# A nanobody against a Microbacterium DUF6907 protein

Target, a DUF6907 domain-containing protein from an unclassified Microbacterium (possibly one domain of it): MTLTNGRIDAPCPVWCTGDHDASKDRRLTHRSNPAAVAAVERRGRLEDGPSIAVTVDLIVGLEQSHSELWVWLGPEDDASRGMAISFESAQRLSRALAQTLESAQQS

Starting nanobody, numbered sequentially along its chain: QVQLQESGGGLVQAGSSLRLACAATGSTSGILRMGWYRQAPGKQRGMVAIIYRSGLLEYADSVKGRFTISRDNAKNTVYLQMNSLKPEDTATYYCHAKSFGFSYLPGDTDHYWGQGTQVTVSS

Here is the predicted structure of the unmutated complex.
Amino acid sequence: MTLTNGRIDAPCPVWCTGDHDASKDRRLTHRSNPAAVAAVERRGRLEDGPSIAVTVDLIVGLEQSHSELWVWLGPEDDASRGMAISFESAQRLSRALAQTLESAQQS
Amino acid sequence: QVQLQESGGGLVQAGSSLRLACAATGSTSGILRMGWYRQAPGKQRGMVAIIYRSGLLEYADSVKGRFTISRDNAKNTVYLQMNSLKPEDTATYYCHAKSFGFSYLPGDTDHYWGQGTQVTVSS
């Protein structure tokens, strides 16, 4: 889709929410709605004391700025424990995860 | 862009109850969590209660057992039921929402605040 407007430099990807404010510096940044993955996360290490299981959503989303596409993933309750990785890295991670889970099922 | 509007504050006697409400409007589909913070004069703004998208809840130790946060998703509204109010609960209470975002660009914001509602608890 091509937007014909002197104030818009790039077309919105189909996944972009369109939440752009033309009066703000953010109009060049595209963001998806987050996908939420229900999870049980183990927090703490056995060496440092008992670990606990915490029910939390893992958040996955897209951000594109300056033609760079990033995938963010991390727990909903602490952005500092998340990461932004390139789209290609996310694809490699997805394949590695699938392979790892397949191995666990075959044992 | 998310706009938050608080209501329900007021002046009450110690031991009374109040219920605060916070209605969210705008681009609410990206909200990851909402909650309540409070600030008394001369003090830093502090967390009171948080409700995450998953339903996970978090409370400050000083309010556990007395305050309850809840959510009505159909109305995009979060509530704070405040029971057994004490004079030390006197503060301006602010609604907060965090939306999805990386927060690493200049001018970038994924935190939204209401204007605040005053709660005053007399002894």
């Amino acid at each position: 889709m091509t937007l014909t407007n002197g104030r818009i430099d790039a077309p919105c990807p189909v996944w972009c929410t369109g939440d752009h404010d033309a009066s703000k510096d953010r109009r060049l940044t595209h963001r998806s709605n987050p996908a939420a993955v229900a999870a049980v996360e183990r927090r703490g290490r056995l060496e440092d004391g008992p670990s606990i299981a915490v029910t939390v959503d893992l958040i996955v989303g897209l951000e594109q700025s300056h033609s760079e596409l990033w995938v963010w993933l991390g727990p909903e309750d602490d952005a500092s424990r998340g990461m932004a990785i390139s789209f290609e890295s996310a694809q490699r991670l997805s394949r590695a995860l699938a392979q790892t889970l397949e191995s666990a099922q075959q044992s | 862009q998310v706009q938050l509007q608080e209501s329900g504050g007021g002046l009450v006697q110690a031991g009374s109850s109040l219920r605060l409400a916070c209605a969210a409007t705008g681009s609410t589909s990206g909200i990851l969590r909402m909650g309540w913070y409070r600030q008394a004069p001369g003090k830093q703004r502090g967390m009171v209660a948080i409700i995450y998208r998953s339903g996970l809840l978090e409370y400050a130790d000083s309010v556990k057992g007395r305050f309850t946060i809840s959510r009505d998703n159909a109305k995009n509204t979060v509530y704070l039921q405040m029971n057994s109010l004490k004079p030390e609960d006197t503060a301006t209470y602010y609604c907060h929402a965090k939306s999805f975002g990386f927060s690493y660009l200049p001018g970038d914001t994924d935190h939204y605040w209401g204007q605040g509602t005053q709660v005053t608890v007399s002894s």

The site combined target strands, including Ala36 to Ala39, Thr55 to Glu63 and Trp70 to Trp72, with loops bearing Thr17, Arg31 to Pro34, Glu76 and Asp77. The starting nanobody could not be placed on the target with confidence. All structures and binding effects here were computed, and none was measured.

## 1. F100K

Predicted binding by the F100K variant trailed that of the running best, the starting nanobody. The change replaced an aromatic ring in CDR3 with a flexible, positive side chain. Neither version docked convincingly, so contacts offered no explanation.

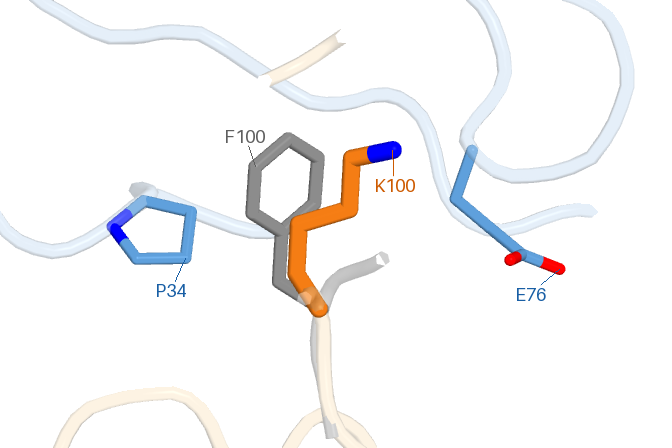
F100K near target Pro34 and Glu76, with the old binder laid onto the new pose, the old side chain gray, the new one orange and target residues blue. Dashes in these pictures mark polar contacts in a single prediction; some don't hold up in repeat predictions, and the text doesn't count them.

## 2. Y52W and R53S

Per the model, Y52W with R53S probably lowered affinity. CDR2 gained a larger ring and lost a positive charge, but the pose stayed uncertain and the two effects could not be separated.

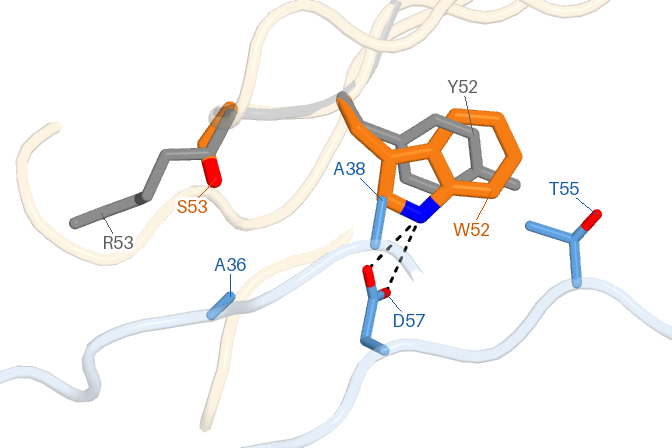
Y52W and R53S near target Ala36, Ala38, Thr55 and Asp57, with the old binder superposed.

## 3. D108E and H111D

For D108E with H111D, computed binding was weaker than that of the running best. These changes lengthened one CDR3 acid and added another, without yielding a reliable pose to interpret.

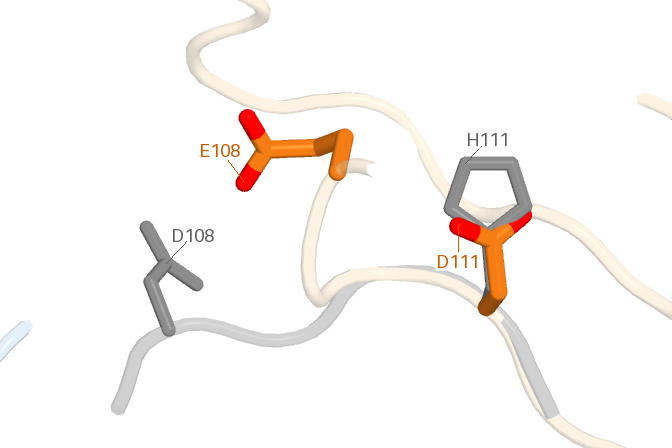
D108E and H111D with the old binder superposed and no target residue near enough to draw.

## 4. Y52D

The Y52D variant fell behind the running best in predicted binding. A short acid replaced the CDR2 tyrosine, and the nanobody's placement remained unresolved.

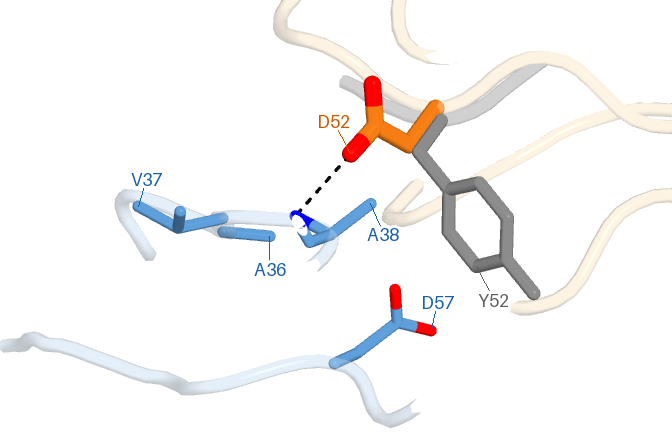
Y52D near target Ala36, Val37, Ala38 and Asp57, with the old binder superposed.

## 5. D108E

On its own, D108E probably reduced affinity, according to the model. It added just one methylene in CDR3, and without a trustworthy pose the cause was unclear.

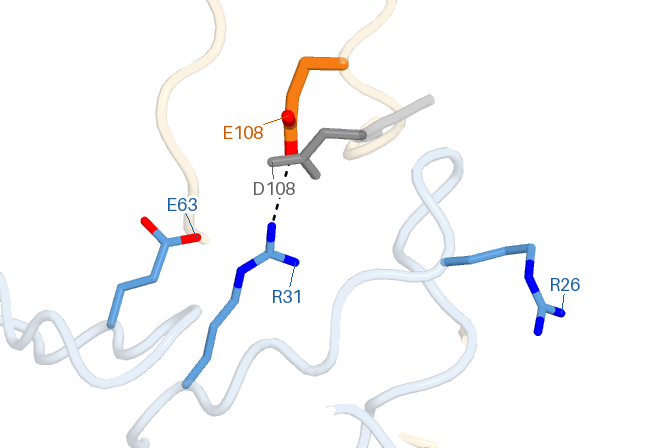
D108E with target Arg26, Arg31 and Glu63.

## 6. R53F and L105V

With R53F and L105V, modelled binding came out weaker than that of the running best. An aromatic ring replaced a charge in CDR2 and an aliphatic side chain shrank in CDR3. Again there was no settled interface to read.

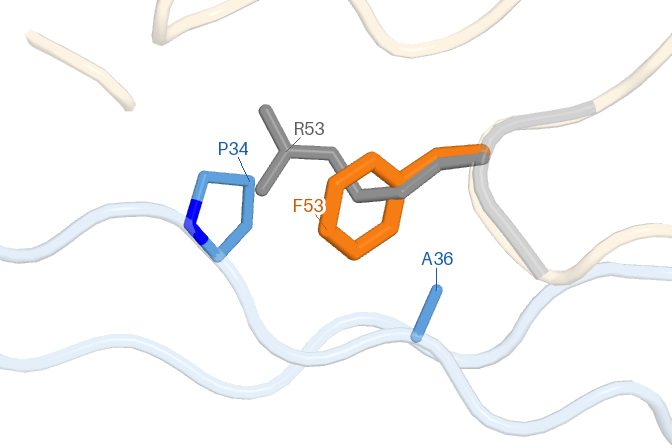
R53F near target Pro34 and Ala36, with the old binder superposed.

## 7. G30M

Predicted binding by the G30M variant surpassed that of the running best. The nanobody now adopted a credible pose, with Met30 in CDR1 lying against target Thr17 and Arg31. Methionine offers a pliable nonpolar surface where glycine has no side chain, and replacing glycine may also have steadied the loop. G30M was carried forward.

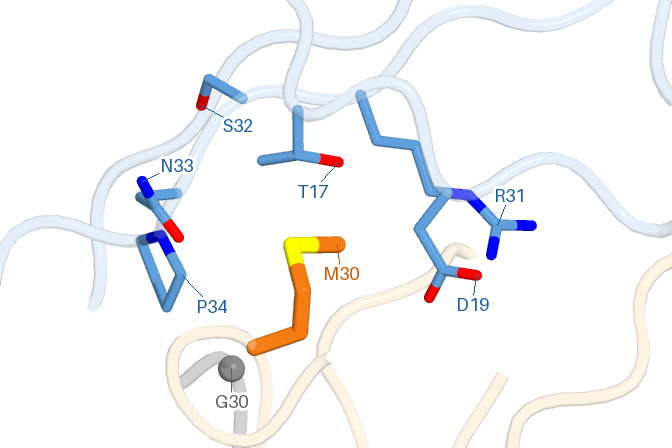
G30M with target Thr17, Asp19 and Arg31 to Pro34.

## 8. S54Q

The model suggested that S54Q sharply lowered affinity. Ser54 in CDR2 had rested against target Asp57 and hydrogen-bonded to Glu76 through both backbone and side chain. With glutamine, the pose was no longer dependable. The longer side chain probably could not fit where the small hydroxyl had.

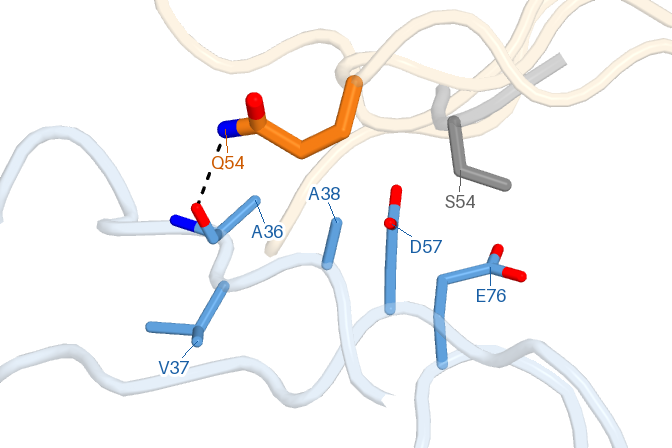
S54Q with target Ala36 to Ala38, Asp57 and Glu76.

## 9. R33K

For R33K, computed binding was on par with that of the running best. Arg33 in CDR1 had only grazed target Glu76, while lysine held no lasting contact and the pose shifted. The charge was preserved, and there was apparently little to lose in this pose. Arg33 stayed.

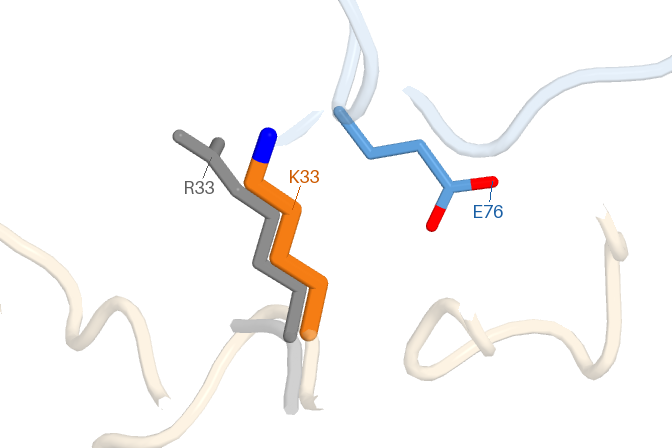
R33K with target Glu76.

## 10. Y52R

The Y52R variant far surpassed the running best in predicted binding. Tyr52 had lain against target Glu76 and Asp77. Arginine instead formed a salt bridge with Glu76 and packed against Asp57, while binder Leu56 gained contact with target Val56.

A long, positive side chain plausibly suited this acidic patch better than a neutral ring. That reading was consistent with the earlier setbacks for aspartate and for tryptophan (paired with R53S), although both lacked a reliable pose. Y52R joined G30M.

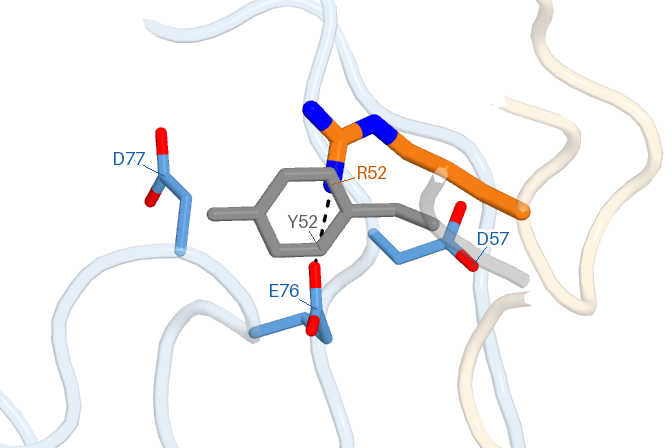
Y52R with target Asp57, Glu76 and Asp77.

## 11. F100K

In this background, F100K probably left the modelled affinity unchanged. Phe100 had packed against target Pro34, Gly61 and Trp72, with a backbone hydrogen bond to Arg31. Lysine merely brushed Arg31 and Ala79, and binder Met30 lost its contact with target Thr17.

Neighbors in CDR3 seemed to compensate. Gly101 took over the backbone bond to target Arg31, and Tyr104 settled against Pro34 and hydrogen-bonded to the Ser32 backbone. The change was not kept.

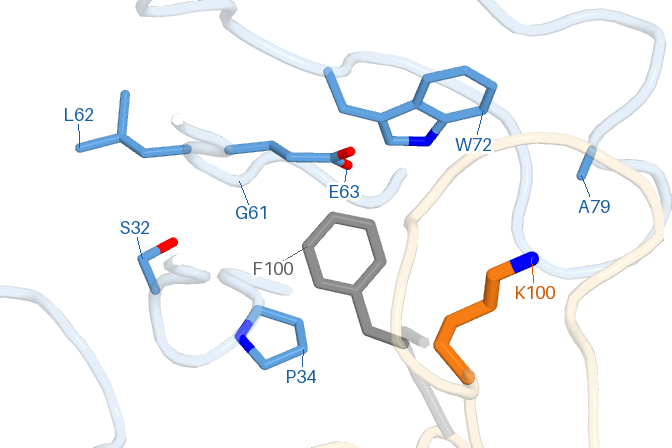
F100K with target Ser32, Pro34, Gly61, Glu63, Trp72 and Ala79.

## 12. F100K and P106Y

With F100K and P106Y together, predicted binding was stronger than that of the running best. Of the phenylalanine's former partners, Lys100 retained target Trp72. Binder Gly101 again bonded to target Arg31, while Tyr104 packed against Arg31 and bonded to the Ser32 backbone.

Neither proline nor tyrosine at binder position 106 touched the target consistently. Because F100K alone had been neutral, P106Y probably contributed indirectly, perhaps by freeing the CDR3 backbone from proline's constraint. It was never tested alone and may have needed the lysine. Both changes were carried forward.

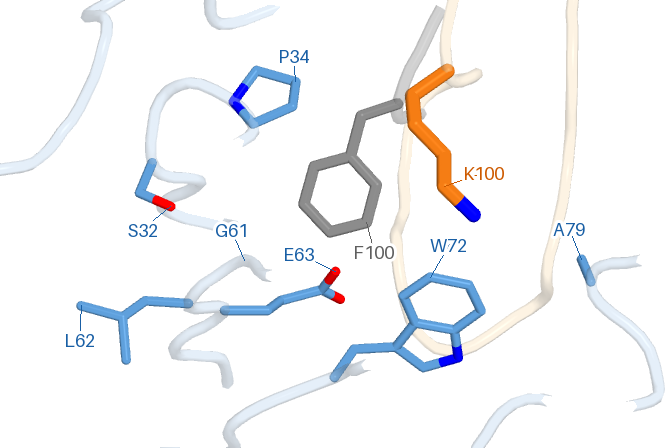
F100K with target Ser32, Pro34, Gly61, Leu62, Glu63 and Trp72.

## 13. S54L and S103A

Predicted binding by the variant with S54L and S103A fell far below that of the running best. By now, Ser54 sat against target Ala36 and Ala38 and hydrogen-bonded to Asp57 through backbone and side chain. Leucine kept the alanine contacts and reached Val37, but lost those bonds. In CDR3, Ala103 could not reproduce the serine's hydrogen bond to target Glu63.

Binder Arg53 also lost its backbone bond to Asp57, and Leu56 came away from Ala38 and Val56. New contacts from binder Arg52 to the target Thr55 backbone and from Phe102 to Arg31 did not make up for this. Crowding at position 54 would echo S54Q, but either change could have contributed.

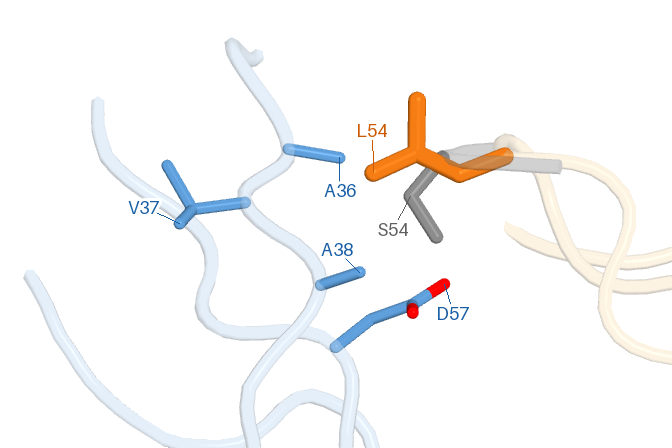
S54L with target Ala36, Val37, Ala38 and Asp57.

## 14. H111D

Per the model, H111D probably did not alter affinity. Neither side chain at this CDR3 position engaged the target steadily, which may explain why the added charge was tolerated. His111 stayed.

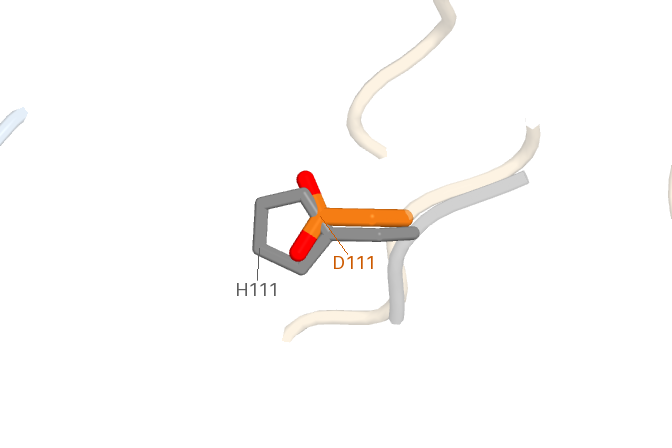
H111D with no target residue near enough to draw.

## 15. R53E and K100V

For R53E with K100V, computed binding was comparable to that of the running best. Glu53 lost the arginine's packing and hydrogen bond with target Pro34, but kept the Ala36 contact and the backbone bond to Asp57. Val100 left target Trp72 and only skimmed Arg31, while binder Ser29 gained a backbone bond to target Asn33.

Tolerance of a charge reversal suggested that the backbone mattered more than the side chain at position 53, though offsetting effects were possible. Neither change was kept.

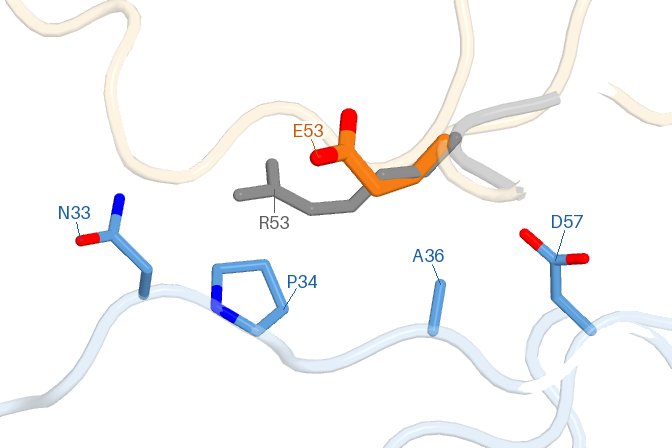
R53E with target Asn33, Pro34, Ala36 and Asp57.

## 16. S54D and L56D

The variant with S54D and L56D trailed the running best by a wide margin in predicted binding. Ser54 had bonded to target Asp57, and Leu56 had covered Ala38, Thr55 and Val56. With two aspartates, no convincing pose remained. Repulsion from Asp57 and a charge against a largely nonpolar patch were both plausible causes, and this variant could not distinguish them.

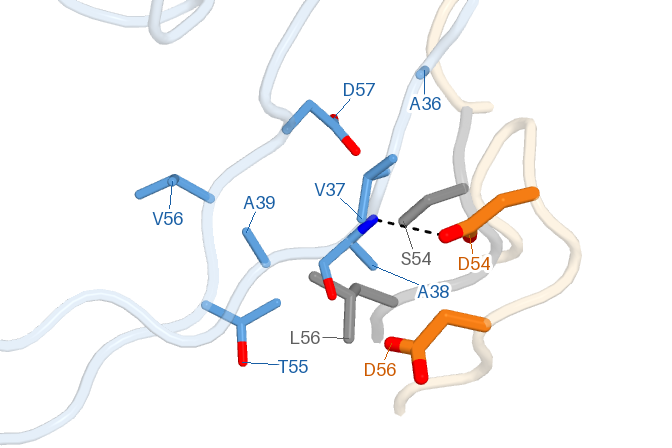
S54D and L56D with target Ala36 to Ala39 and Thr55 to Asp57.

## What the target wants from a binder

The best design came from variant 12 and carried G30M, Y52R, F100K and P106Y. It had a confidently modelled interface and far better predicted binding than the start.

Final nanobody: QVQLQESGGGLVQAGSSLRLACAATGSTSMILRMGWYRQAPGKQRGMVAIIRRSGLLEYADSVKGRFTISRDNAKNTVYLQMNSLKPEDTATYYCHAKSKGFSYLYGDTDHYWGQGTQVTVSS

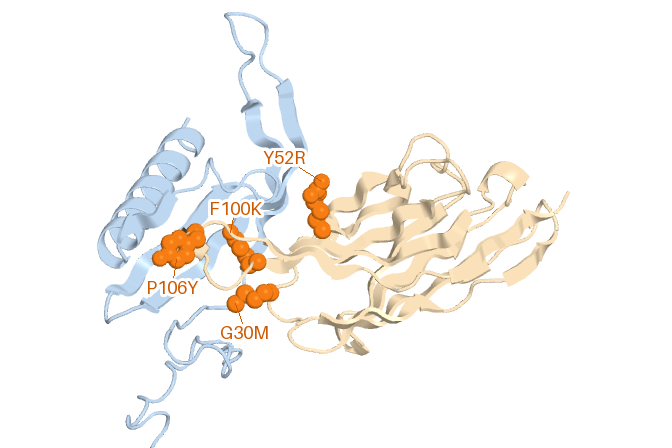
The final complex, with the target pale blue, the binder pale orange and side chains differing from the start as orange spheres.

The predictions favored positive side chains around target Glu76, which formed salt bridges with binder Arg33, Arg52 and Lys98. Of these, Arg52 had the clearest support. They also favored a small hydrogen-bonding residue at binder position 54, where serine and the Arg53 backbone engaged target Asp57, with nonpolar Leu56 alongside. In CDR1, methionine was preferred to glycine at position 30, ending up against target Arg31 and Pro34, while Leu32 contacted Pro34, Ile59 and Glu76.

In CDR3, aromatic Tyr104 spanned target Arg31, Pro34, Gly61 to Glu63 and Trp72, although it was never varied. Binder Ser103 bonded to target Glu63, and Leu105 rested on Glu63 and Trp70. Tyr106 was favored together with Lys100 despite making no steady contact. Binder positions 53, 100 and 111 appeared more permissive once the pose was established.

The predictions argued against enlarging binder Ser54, placing an acid at position 52, or putting acids at 54 and 56 together.